The target was a DUF5615 domain-containing protein: MFHHAVAERLRALGHDAVHVREIGLAATEDAVVASTARAERRAVVTENVADYAGERDVILVFVLKSHLPGGGAQSAALATALDRWAADNPDPYLGQHWPL

The starting antibody Fv, with each chain numbered sequentially, was: VH: QVQLQQSGGGLVQPGGSMKIFCAASGFTFSDYIMDWVRQSPEKGLEWVAEILSEANDYETYYAESVKGRFTITRDDSKSRMSLQMNSLRAEDTGIYYCSGNHNLREYWGQGTTVTVSS VL: DIQLTQTPLSLPVSLGDQASISCRSSQSEYPELIAYSLHWYLQKPGQSPKLLIYKLSNRYSGVPDRFSGSGSGTDFTLKISSVEAEDLGVYFCSQSFSDPTFGGGTKLEIK

Computed backbone of the complex, before any changes:
């Protein structure tokens, strides 16, 4: 799970972003997170490919922490990568996306 | 009208302490990430500290040069941010600006001068 | 920390000239993310810095279209197509890829 600051940094960049902690879905099953995102027409951003790869009819955005800088730069770098991905994908297809 | 109005500042001796303030009006302060940035002739513009919103438990970040000496806080009910500066050094001398950003909006205060001198 | 090196330090111009200001990043890893985290500010005398260009090439609200930003890798440029009197001041690049840092500034002034 990514640091909760990422959603706030994305909101500063003008995105409608939330962290699962902010909407009461922390420690919730992946299927419930996917179902919530599907119902709200939101993308799920996660590094957990195995847990989400079977979810259908949802936008999945996979980012591995190993492809980001370490330490204090990770949250800002992730927000930047997602901001760029969103600019390139204003109407993303349902399925899997790899911004990096 | 949007405004970040700064107050505090002035002359202080090395080793002393000072608190500076930034008061917001004309926007929803509680949504904004808030920062302090300082400016001196020797070092130019330097980021100092950042405080996130309540959604992130007001998490704080500090430049290495001020970590352990400076404390950033905010009071959303008063739309105000503060910077407590302790163990001040001559190198902390400069103009201190507050700034806030949210939803592609960025606002800056007018600056307040802090002079650390014997 | 990422160092940003600006050139020139001072840029004397006549009104109506084109101006070009350079910013170079010390960070070579993640070049596309650094570019997307690169911003430009203008500070007029006695004022705070004001955002001009964000995320490499996007003009902030109210910024005239004579300002443009570009670059790739570690090399970034701010251009002013026809300098006007209100454009005079000190220009700074900045990065938000990591703990924010600023370039040393470029003073745009009349010959």
């Amino acid at each position: 799970m990514f640091h909760h600051a990422v959603a706030e940094r994305l909101r500063a960049l003008g995105h409608d972003a939330v962290h699962v902690r902010e909407i009461g879905l922390a420690a919730t099953e992946d299927a419930v997170v996917a179902s919530t995102a599907r119902a709200e027409r939101r993308a799920v951003v996660t590094e957990n490919v195995a847990d989400y790869a079977g979810e259908r009819d949802v936008i999945l955005v996979f980012v591995l922490k190993s492809h980001l800088p370490g330490g204090g730069a990770q949250s800002a770098a992730l927000a930047t990568a997602l901001d760029r991905w969103a600019a390139d994908n204003p109407d993303p297809y349902l399925g899997q996306h790899w911004p990096l | 009208q949007v405004q970040l109005q700064q107050s505090g500042g002035g002359l202080v001796q090395p080793g002393g302490s000072m608190k500076i303030f930034c008061a917001a009006s004309g926007f929803t302060f509680s949504d904004y990430i808030m920062d302090w940035v300082r400016q001196s002739p020797e070092k130019g513009l330097e980021w100092v500290a950042e405080i996130l919103s309540e959604a992130n438990d007001y998490e704080t970040y500090y430049a290495e040069s001020v970590k352990g000496r400076f404390t950033i806080t905010r009071d959303d009910s008063k739309s105000r941010m503060s910077l407590q500066m302790n163990s001040l050094r001559a190198e902390d001398t400069g103009i201190y600006y507050c700034s806030g950003n949210h939803n592609l909006r960025e606002y800056w205060g007018q600056g307040t001068t802090v002079t650390v001198s014997s | 920390d990422i160092q940003l090196t600006q050139t020139p330090l001072s840029l004397p111009v006549s009104l109506g000239d084109q101006a070009s200001i350079s910013c170079r990043s010390s960070q070579s890893e993640y070049p596309e993310l650094i570019a997307y985290s690169l911003h430009w500010y203008l500070q007029k005398p006695g004022q705070s810095p004001k955002l001009l260009i964000y995320k490499l090439s996007n003009r902030y609200s109210g910024v005239p279209d004579r300002f443009s930003g570009s670059g790739s890798g570690t090399d970034f440029t701010l251009k002013i197509s026809s300098v006007e009197a209100e454009d005079l001041g000190v220009y700074f690049c900045s990065q938000s890829f990591s703990d924010p840092t600023f370039g040393g500034g470029t003073k745009l002034e009349i010959k």

Every structure and binding outcome here came from computation, and nothing was measured.

## Heavy-chain I33->H + S53->N

Heavy-chain I33 rested against target E8 and R9, while heavy-chain S53 hydrogen-bonded to E8 through both backbone and side chain. The binder bearing I33->H + S53->N was predicted to stick far worse than the running best, then the starting design. It could not be placed reliably on the target, so no contacts explained the loss, and neither replacement could be blamed alone.

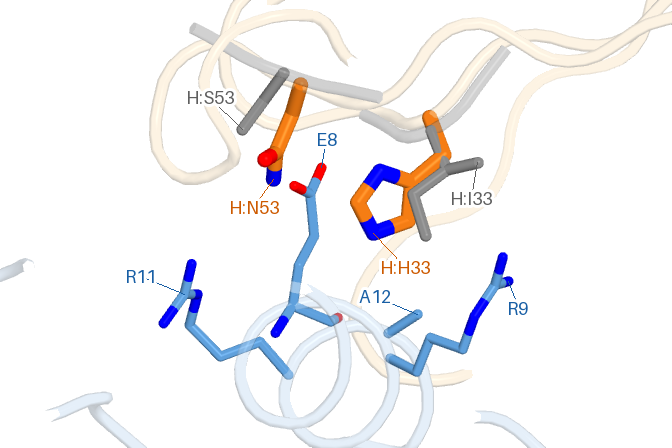
Heavy-chain I33->H + S53->N overlaid on the earlier pose, with old side chains gray, new ones orange, and target E8, R9, R11 and A12 blue. These views use one predicted model apiece and draw its polar contacts as dashes; the discussion ignores those that don't recur across predictions.

## Heavy-chain I33->K + E59->Y

This mutant changed heavy-chain I33, beside target E8 and R9, and heavy-chain E59, which only grazed target H3 and H4. Edited by I33->K + E59->Y, the binder was expected to bind far less strongly. No dependable binding geometry emerged. Repulsion between the lysine and target R9 was plausible, but the tyrosine's share remained unknown.

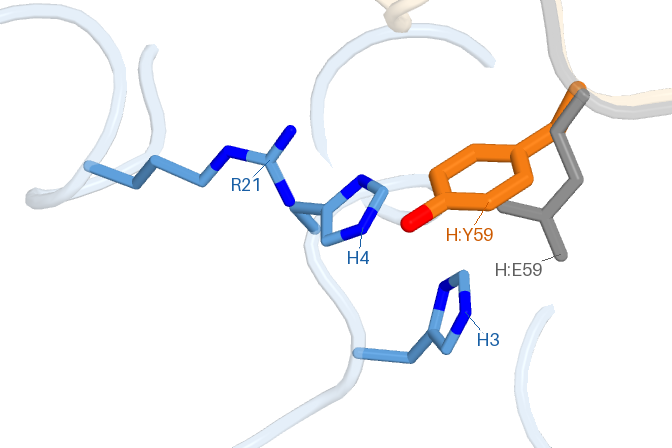
Heavy-chain E59->Y overlaid on the earlier pose, with target H3, H4 and R21.

## Light-chain E32->D

Light-chain E32 lay against target R84 and formed a salt bridge with it. In the E32->D mutant, the predicted hold on the target was about unchanged. The shorter aspartate lost the packing but kept the bridge, suggesting that charge mattered more than length. The running best retained glutamate.

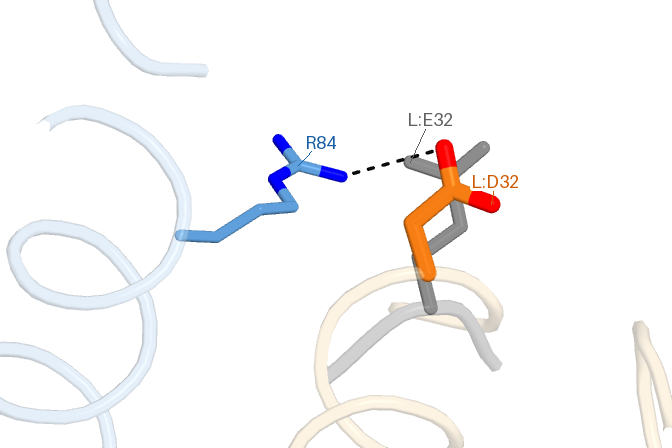
Light-chain E32->D with target R84.

## Heavy-chain A55->T + light-chain S98->T

Heavy-chain A55 scarcely reached target R11 and E22, and light-chain S98 only brushed target A73. With A55->T + S98->T, the binder ranked above the running best in predicted binding, and both replacements were carried forward.

Heavy-chain T55 now leaned on target E22, and light-chain T98 on target A73. Light-chain L33 gained contact with target R84, while light-chain F97 reached target T80 and formed a backbone hydrogen bond with A77. Heavy-chain N56 lost its bond to the target A5 backbone and its packing on E8, and light-chain S37 lost its bond to target T80. The larger threonines probably filled small gaps, though neither was tested alone.

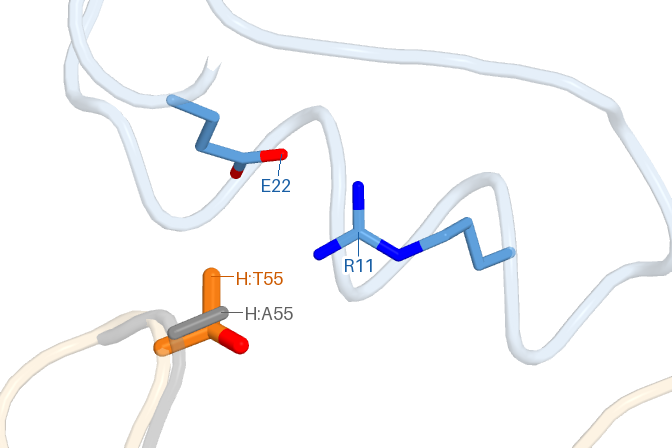
Heavy-chain A55->T with target R11 and E22.

## Heavy-chain N56->S

Heavy-chain N56 hydrogen-bonded to target H4 and E8 and sat against H4. N56->S improved predicted binding and joined the running best. Serine bonded to H4 through its backbone and to E8 through its hydroxyl. Nearby, heavy-chain T55 exchanged contact with target E22 for a hydrogen bond to R11, heavy-chain E59 went from bonding with target H3 to resting on it, and heavy-chain L52 lost contact with target E8. A compact polar side chain may have let the loop settle better.

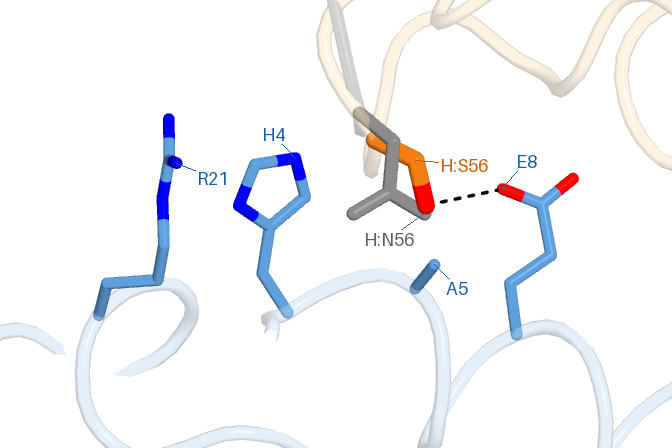
Heavy-chain N56->S with target H4, A5, E8 and R21.

## Light-chain S37->N

Light-chain S37 by now made only glancing contact with target T80. The binder bearing S37->N was predicted to stick worse than the running best, so serine stayed. Asparagine pressed against T80, and light-chain Y36 gained a bond to the target D83 backbone. However, light-chain L33 lost target R84, and light-chain F97 lost its backbone bond with target A77. The added bulk probably displaced useful neighbors.

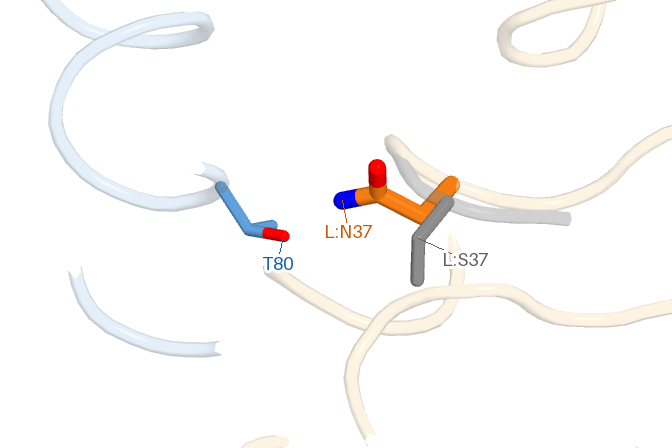
Light-chain S37->N with target T80.

## Light-chain Y36->H

Light-chain Y36 lay across target D83 and R84. Once edited by Y36->H, the binder was expected to bind more strongly, and it became the running best. Histidine kept those contacts, reached target T80, and hydrogen-bonded to D83 and the backbone of R84. Its smaller ring, whose nitrogens can donate or accept hydrogen bonds, apparently suited this polar stretch of helix.

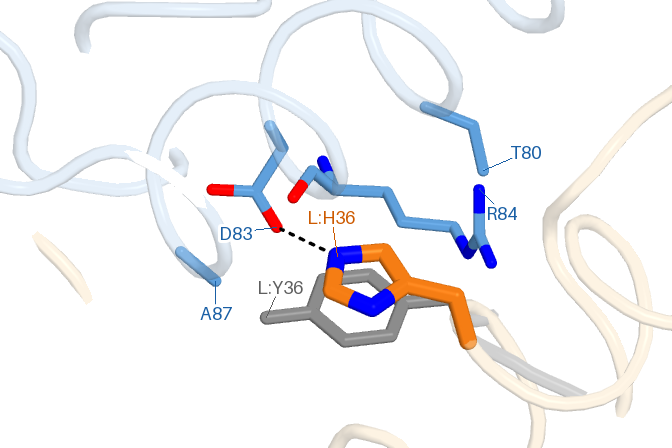
Light-chain Y36->H with target T80, D83, R84 and A87.

## Heavy-chain E54->K

Heavy-chain E54 had no lasting contact with the target. In the E54->K mutant, the modelled hold was essentially unchanged, and the replacement was not kept. Lysine found no steady partner either, which probably explained why even a charge reversal was tolerated.

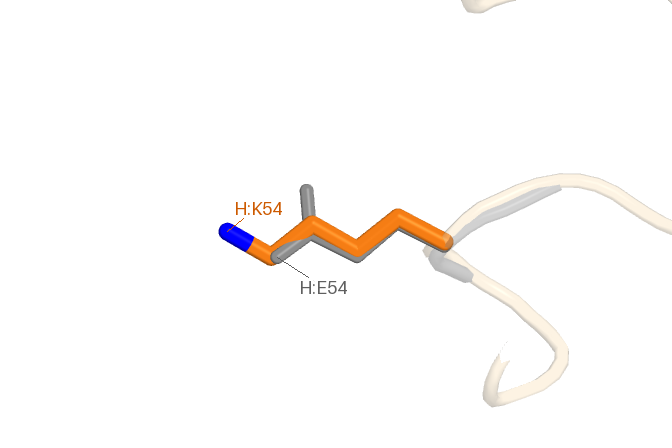
Heavy-chain E54->K, with no target residue near enough to draw.

## Heavy-chain N101->V

Heavy-chain N101 only skimmed target A12. With N101->V, the binder was predicted to rank alongside the running best, which kept asparagine. Valine fitted more closely against A12, but this small hydrophobic contact seemed to bring little net benefit.

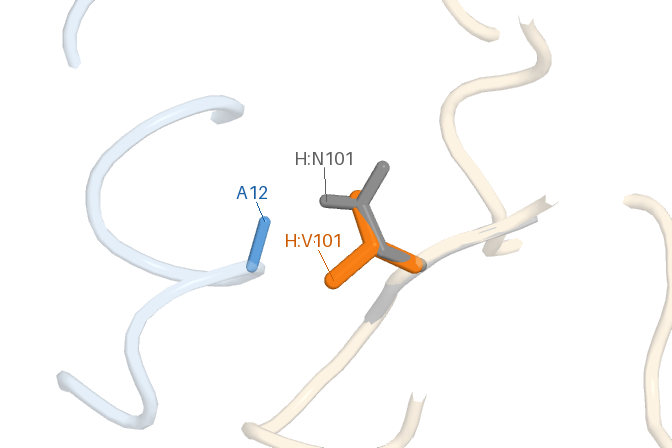
Heavy-chain N101->V with target A12.

## Heavy-chain L104->F

Heavy-chain L104 shared a backbone hydrogen bond with target A12 and nestled against target L13. L104->F weakened predicted binding and was dropped. Phenylalanine preserved both interactions and extended to target G14, but heavy-chain H102 lost contact with target R11. The ring may have fitted less well than leucine and shifted the surrounding loop.

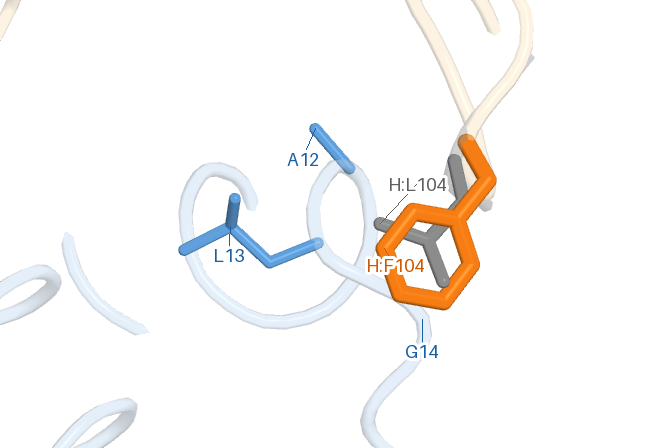
Heavy-chain L104->F with target A12, L13 and G14.

## Light-chain F97->V

Light-chain F97 covered target P69, A77 and T80 and bonded backbone to backbone with A77. The binder bearing F97->V was modelled as sticking worse than the running best and was set aside. Valine retained only the backbone bond, although light-chain S37 regained its hydrogen bond to target T80. Valine was probably too small to span the surface that the ring had covered.

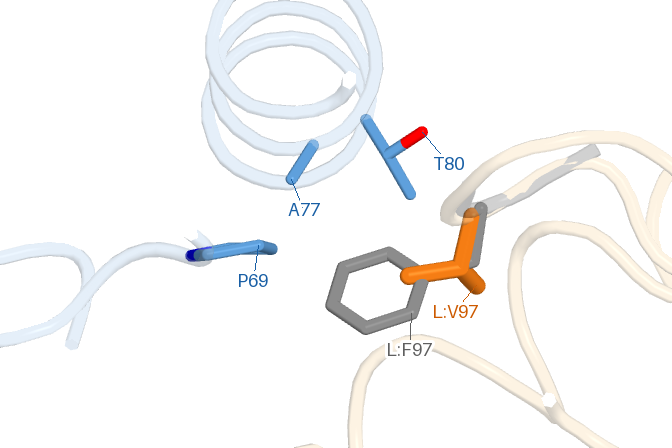
Light-chain F97->V with target P69, A77 and T80.

## Heavy-chain I33->R

Heavy-chain I33 still rested on target E8 and R9. Edited by I33->R alone, the binder was expected to bind less strongly, so isoleucine remained. Arginine put a positive charge near target R9, and heavy-chain T55 and H102 both lost their interactions with target R11. New packing elsewhere against target E8 and E22 did not compensate. Repulsion was a likely cause, and all the mutants at this position were consistent with a preference for a nonpolar side chain.

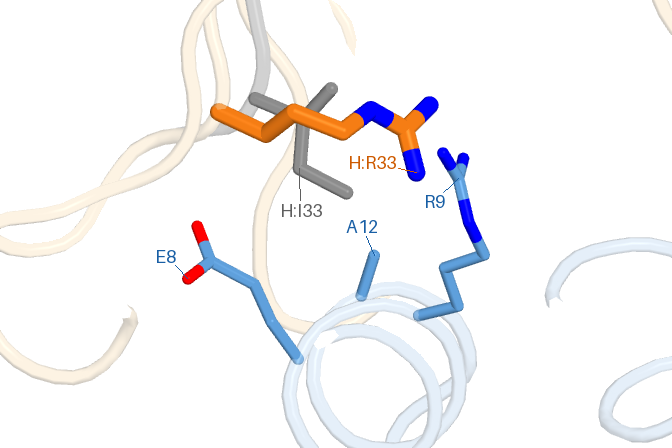
Heavy-chain I33->R with target E8, R9 and A12.

## Heavy-chain L52->I + light-chain T98->M

Heavy-chain L52 touched target A5, and light-chain T98 touched target P69 and A73. In the L52->I + T98->M mutant, the computed hold was weaker, and neither replacement was kept. Both new residues preserved those contacts, isoleucine added target E8, and a few other contacts appeared. Yet the backbone of heavy-chain S53 and the side chain of heavy-chain S56 lost their hydrogen bonds to E8. Those losses may have outweighed the gains, though the replacements could not be judged separately.

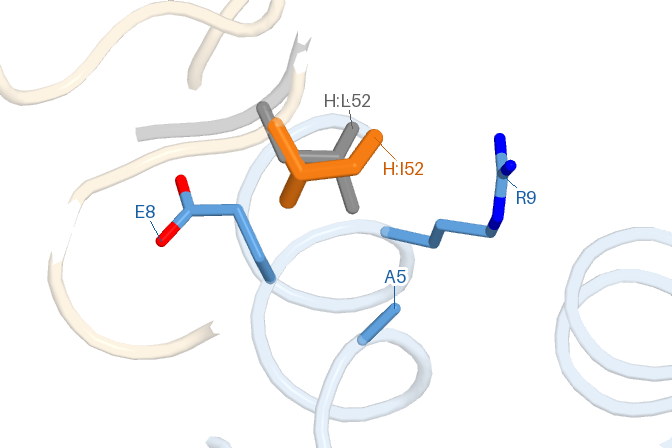
Heavy-chain L52->I with target A5, E8 and R9.

## Heavy-chain S53->R + L104->V

Heavy-chain S53 hydrogen-bonded to target E8, while heavy-chain L104 engaged target A12 and L13. With S53->R + L104->V, the binder ranked far below the running best in predicted binding and was discarded.

Arginine formed a salt bridge with E8 but approached the positive target R11, and valine hardly reached A12 or L13. Despite further contacts to E8, heavy-chain I33 lost target R9, and heavy-chain H102 and N103 lost target R11. Repulsion and the shortened hydrophobic side chain could both have contributed.

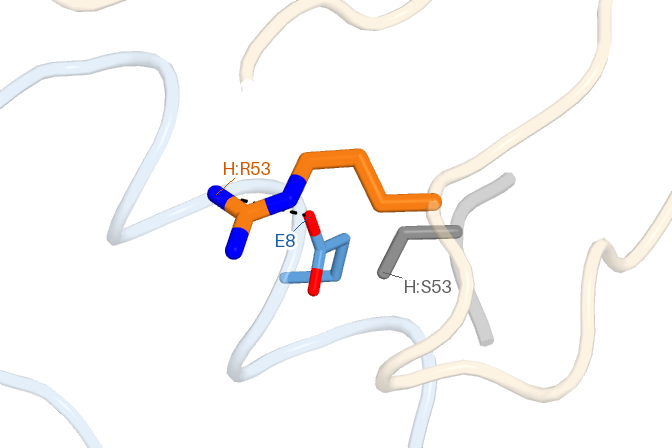
Heavy-chain S53->R with target E8.

## Light-chain L38->I

Light-chain L38 made no consistent contact with the target. L38->I had no appreciable effect on predicted binding and was not retained. Isoleucine also stayed out of the interface, so this conservative change probably had little to alter.

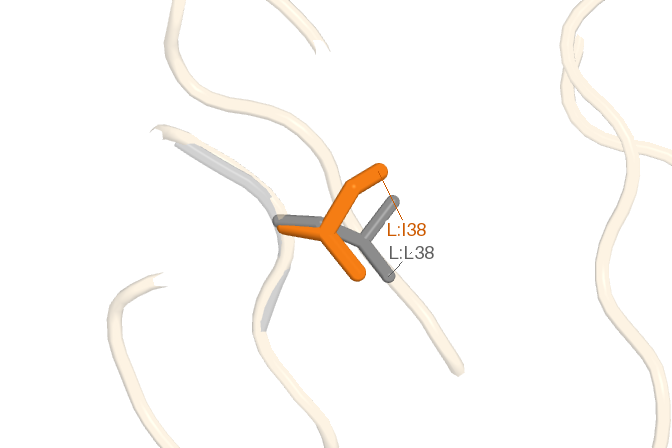
Light-chain L38->I, with no target residue close enough to show.

## Heavy-chain S56->G

Heavy-chain S56 bonded to target H4 through its backbone and to target E8 through its hydroxyl. The binder bearing S56->G was predicted to stick worse than the running best, which kept serine. Glycine reached both partners through its backbone, and heavy-chain D57 gained contact with H4. The missing hydroxyl or added flexibility may have been costly. Serine seemed to balance asparagine's bulk against glycine's lack of a side chain.

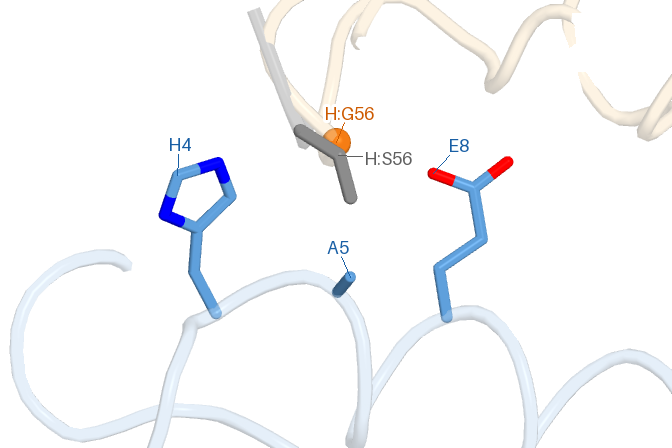
Heavy-chain S56->G with target H4, A5 and E8.

## Light-chain D99->N

Light-chain D99 made only faint contact with target A73. Edited by D99->N, the binder was expected to bind about as strongly, and aspartate stayed. Asparagine was just as peripheral, suggesting that the charge contributed little.

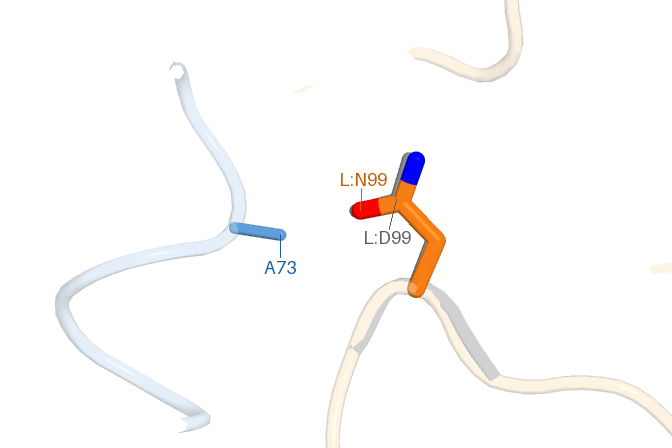
Light-chain D99->N with target A73.

## What the predictions favored

The overall best combined heavy-chain A55->T + N56->S with light-chain Y36->H + S98->T. It was predicted to bind far better than the starting design, and its interface was modelled with moderate confidence.

Its sequence was: VH: QVQLQQSGGGLVQPGGSMKIFCAASGFTFSDYIMDWVRQSPEKGLEWVAEILSETSDYETYYAESVKGRFTITRDDSKSRMSLQMNSLRAEDTGIYYCSGNHNLREYWGQGTTVTVSS VL: DIQLTQTPLSLPVSLGDQASISCRSSQSEYPELIAHSLHWYLQKPGQSPKLLIYKLSNRYSGVPDRFSGSGSGTDFTLKISSVEAEDLGVYFCSQSFTDPTFGGGTKLEIK

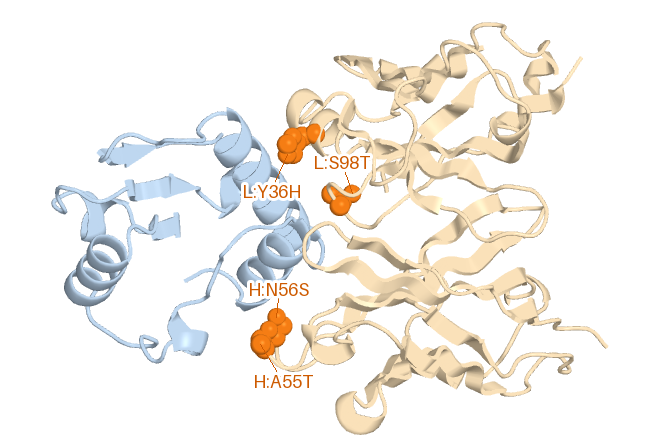
The final complex, with the target pale blue, the binder pale orange, and side chains that differed from the start as orange spheres.

Around target H4 to L13, the predictions favored nonpolar isoleucine at heavy-chain 33, leucine at heavy-chain 104, and small hydroxyl-bearing residues at heavy-chain 53, 55 and 56 to bond with target E8 and R11. Heavy-chain H102 and N103 added packing and backbone bonds, while acidic heavy-chain E50 and D57 paired with target R9 and R21, though these residues were never varied.

Around target H67 to R84, they favored histidine at light-chain 36 and a broad aromatic side chain at light-chain 97, and accepted either acid at light-chain 32. Threonine at light-chain 98 was favored jointly with threonine at heavy-chain 55. Light-chain Y30 and L33 supplied further packing, and light-chain K55 paired with target D83.

The predictions argued against positive charge beside target R9, and possibly R11, against extra bulk at light-chain 37 or heavy-chain 104, and against trimming light-chain F97 or heavy-chain S56. They tended to favor new contacts that left the hydrogen bonds to target E8 and A77 and the contacts with target R11 intact.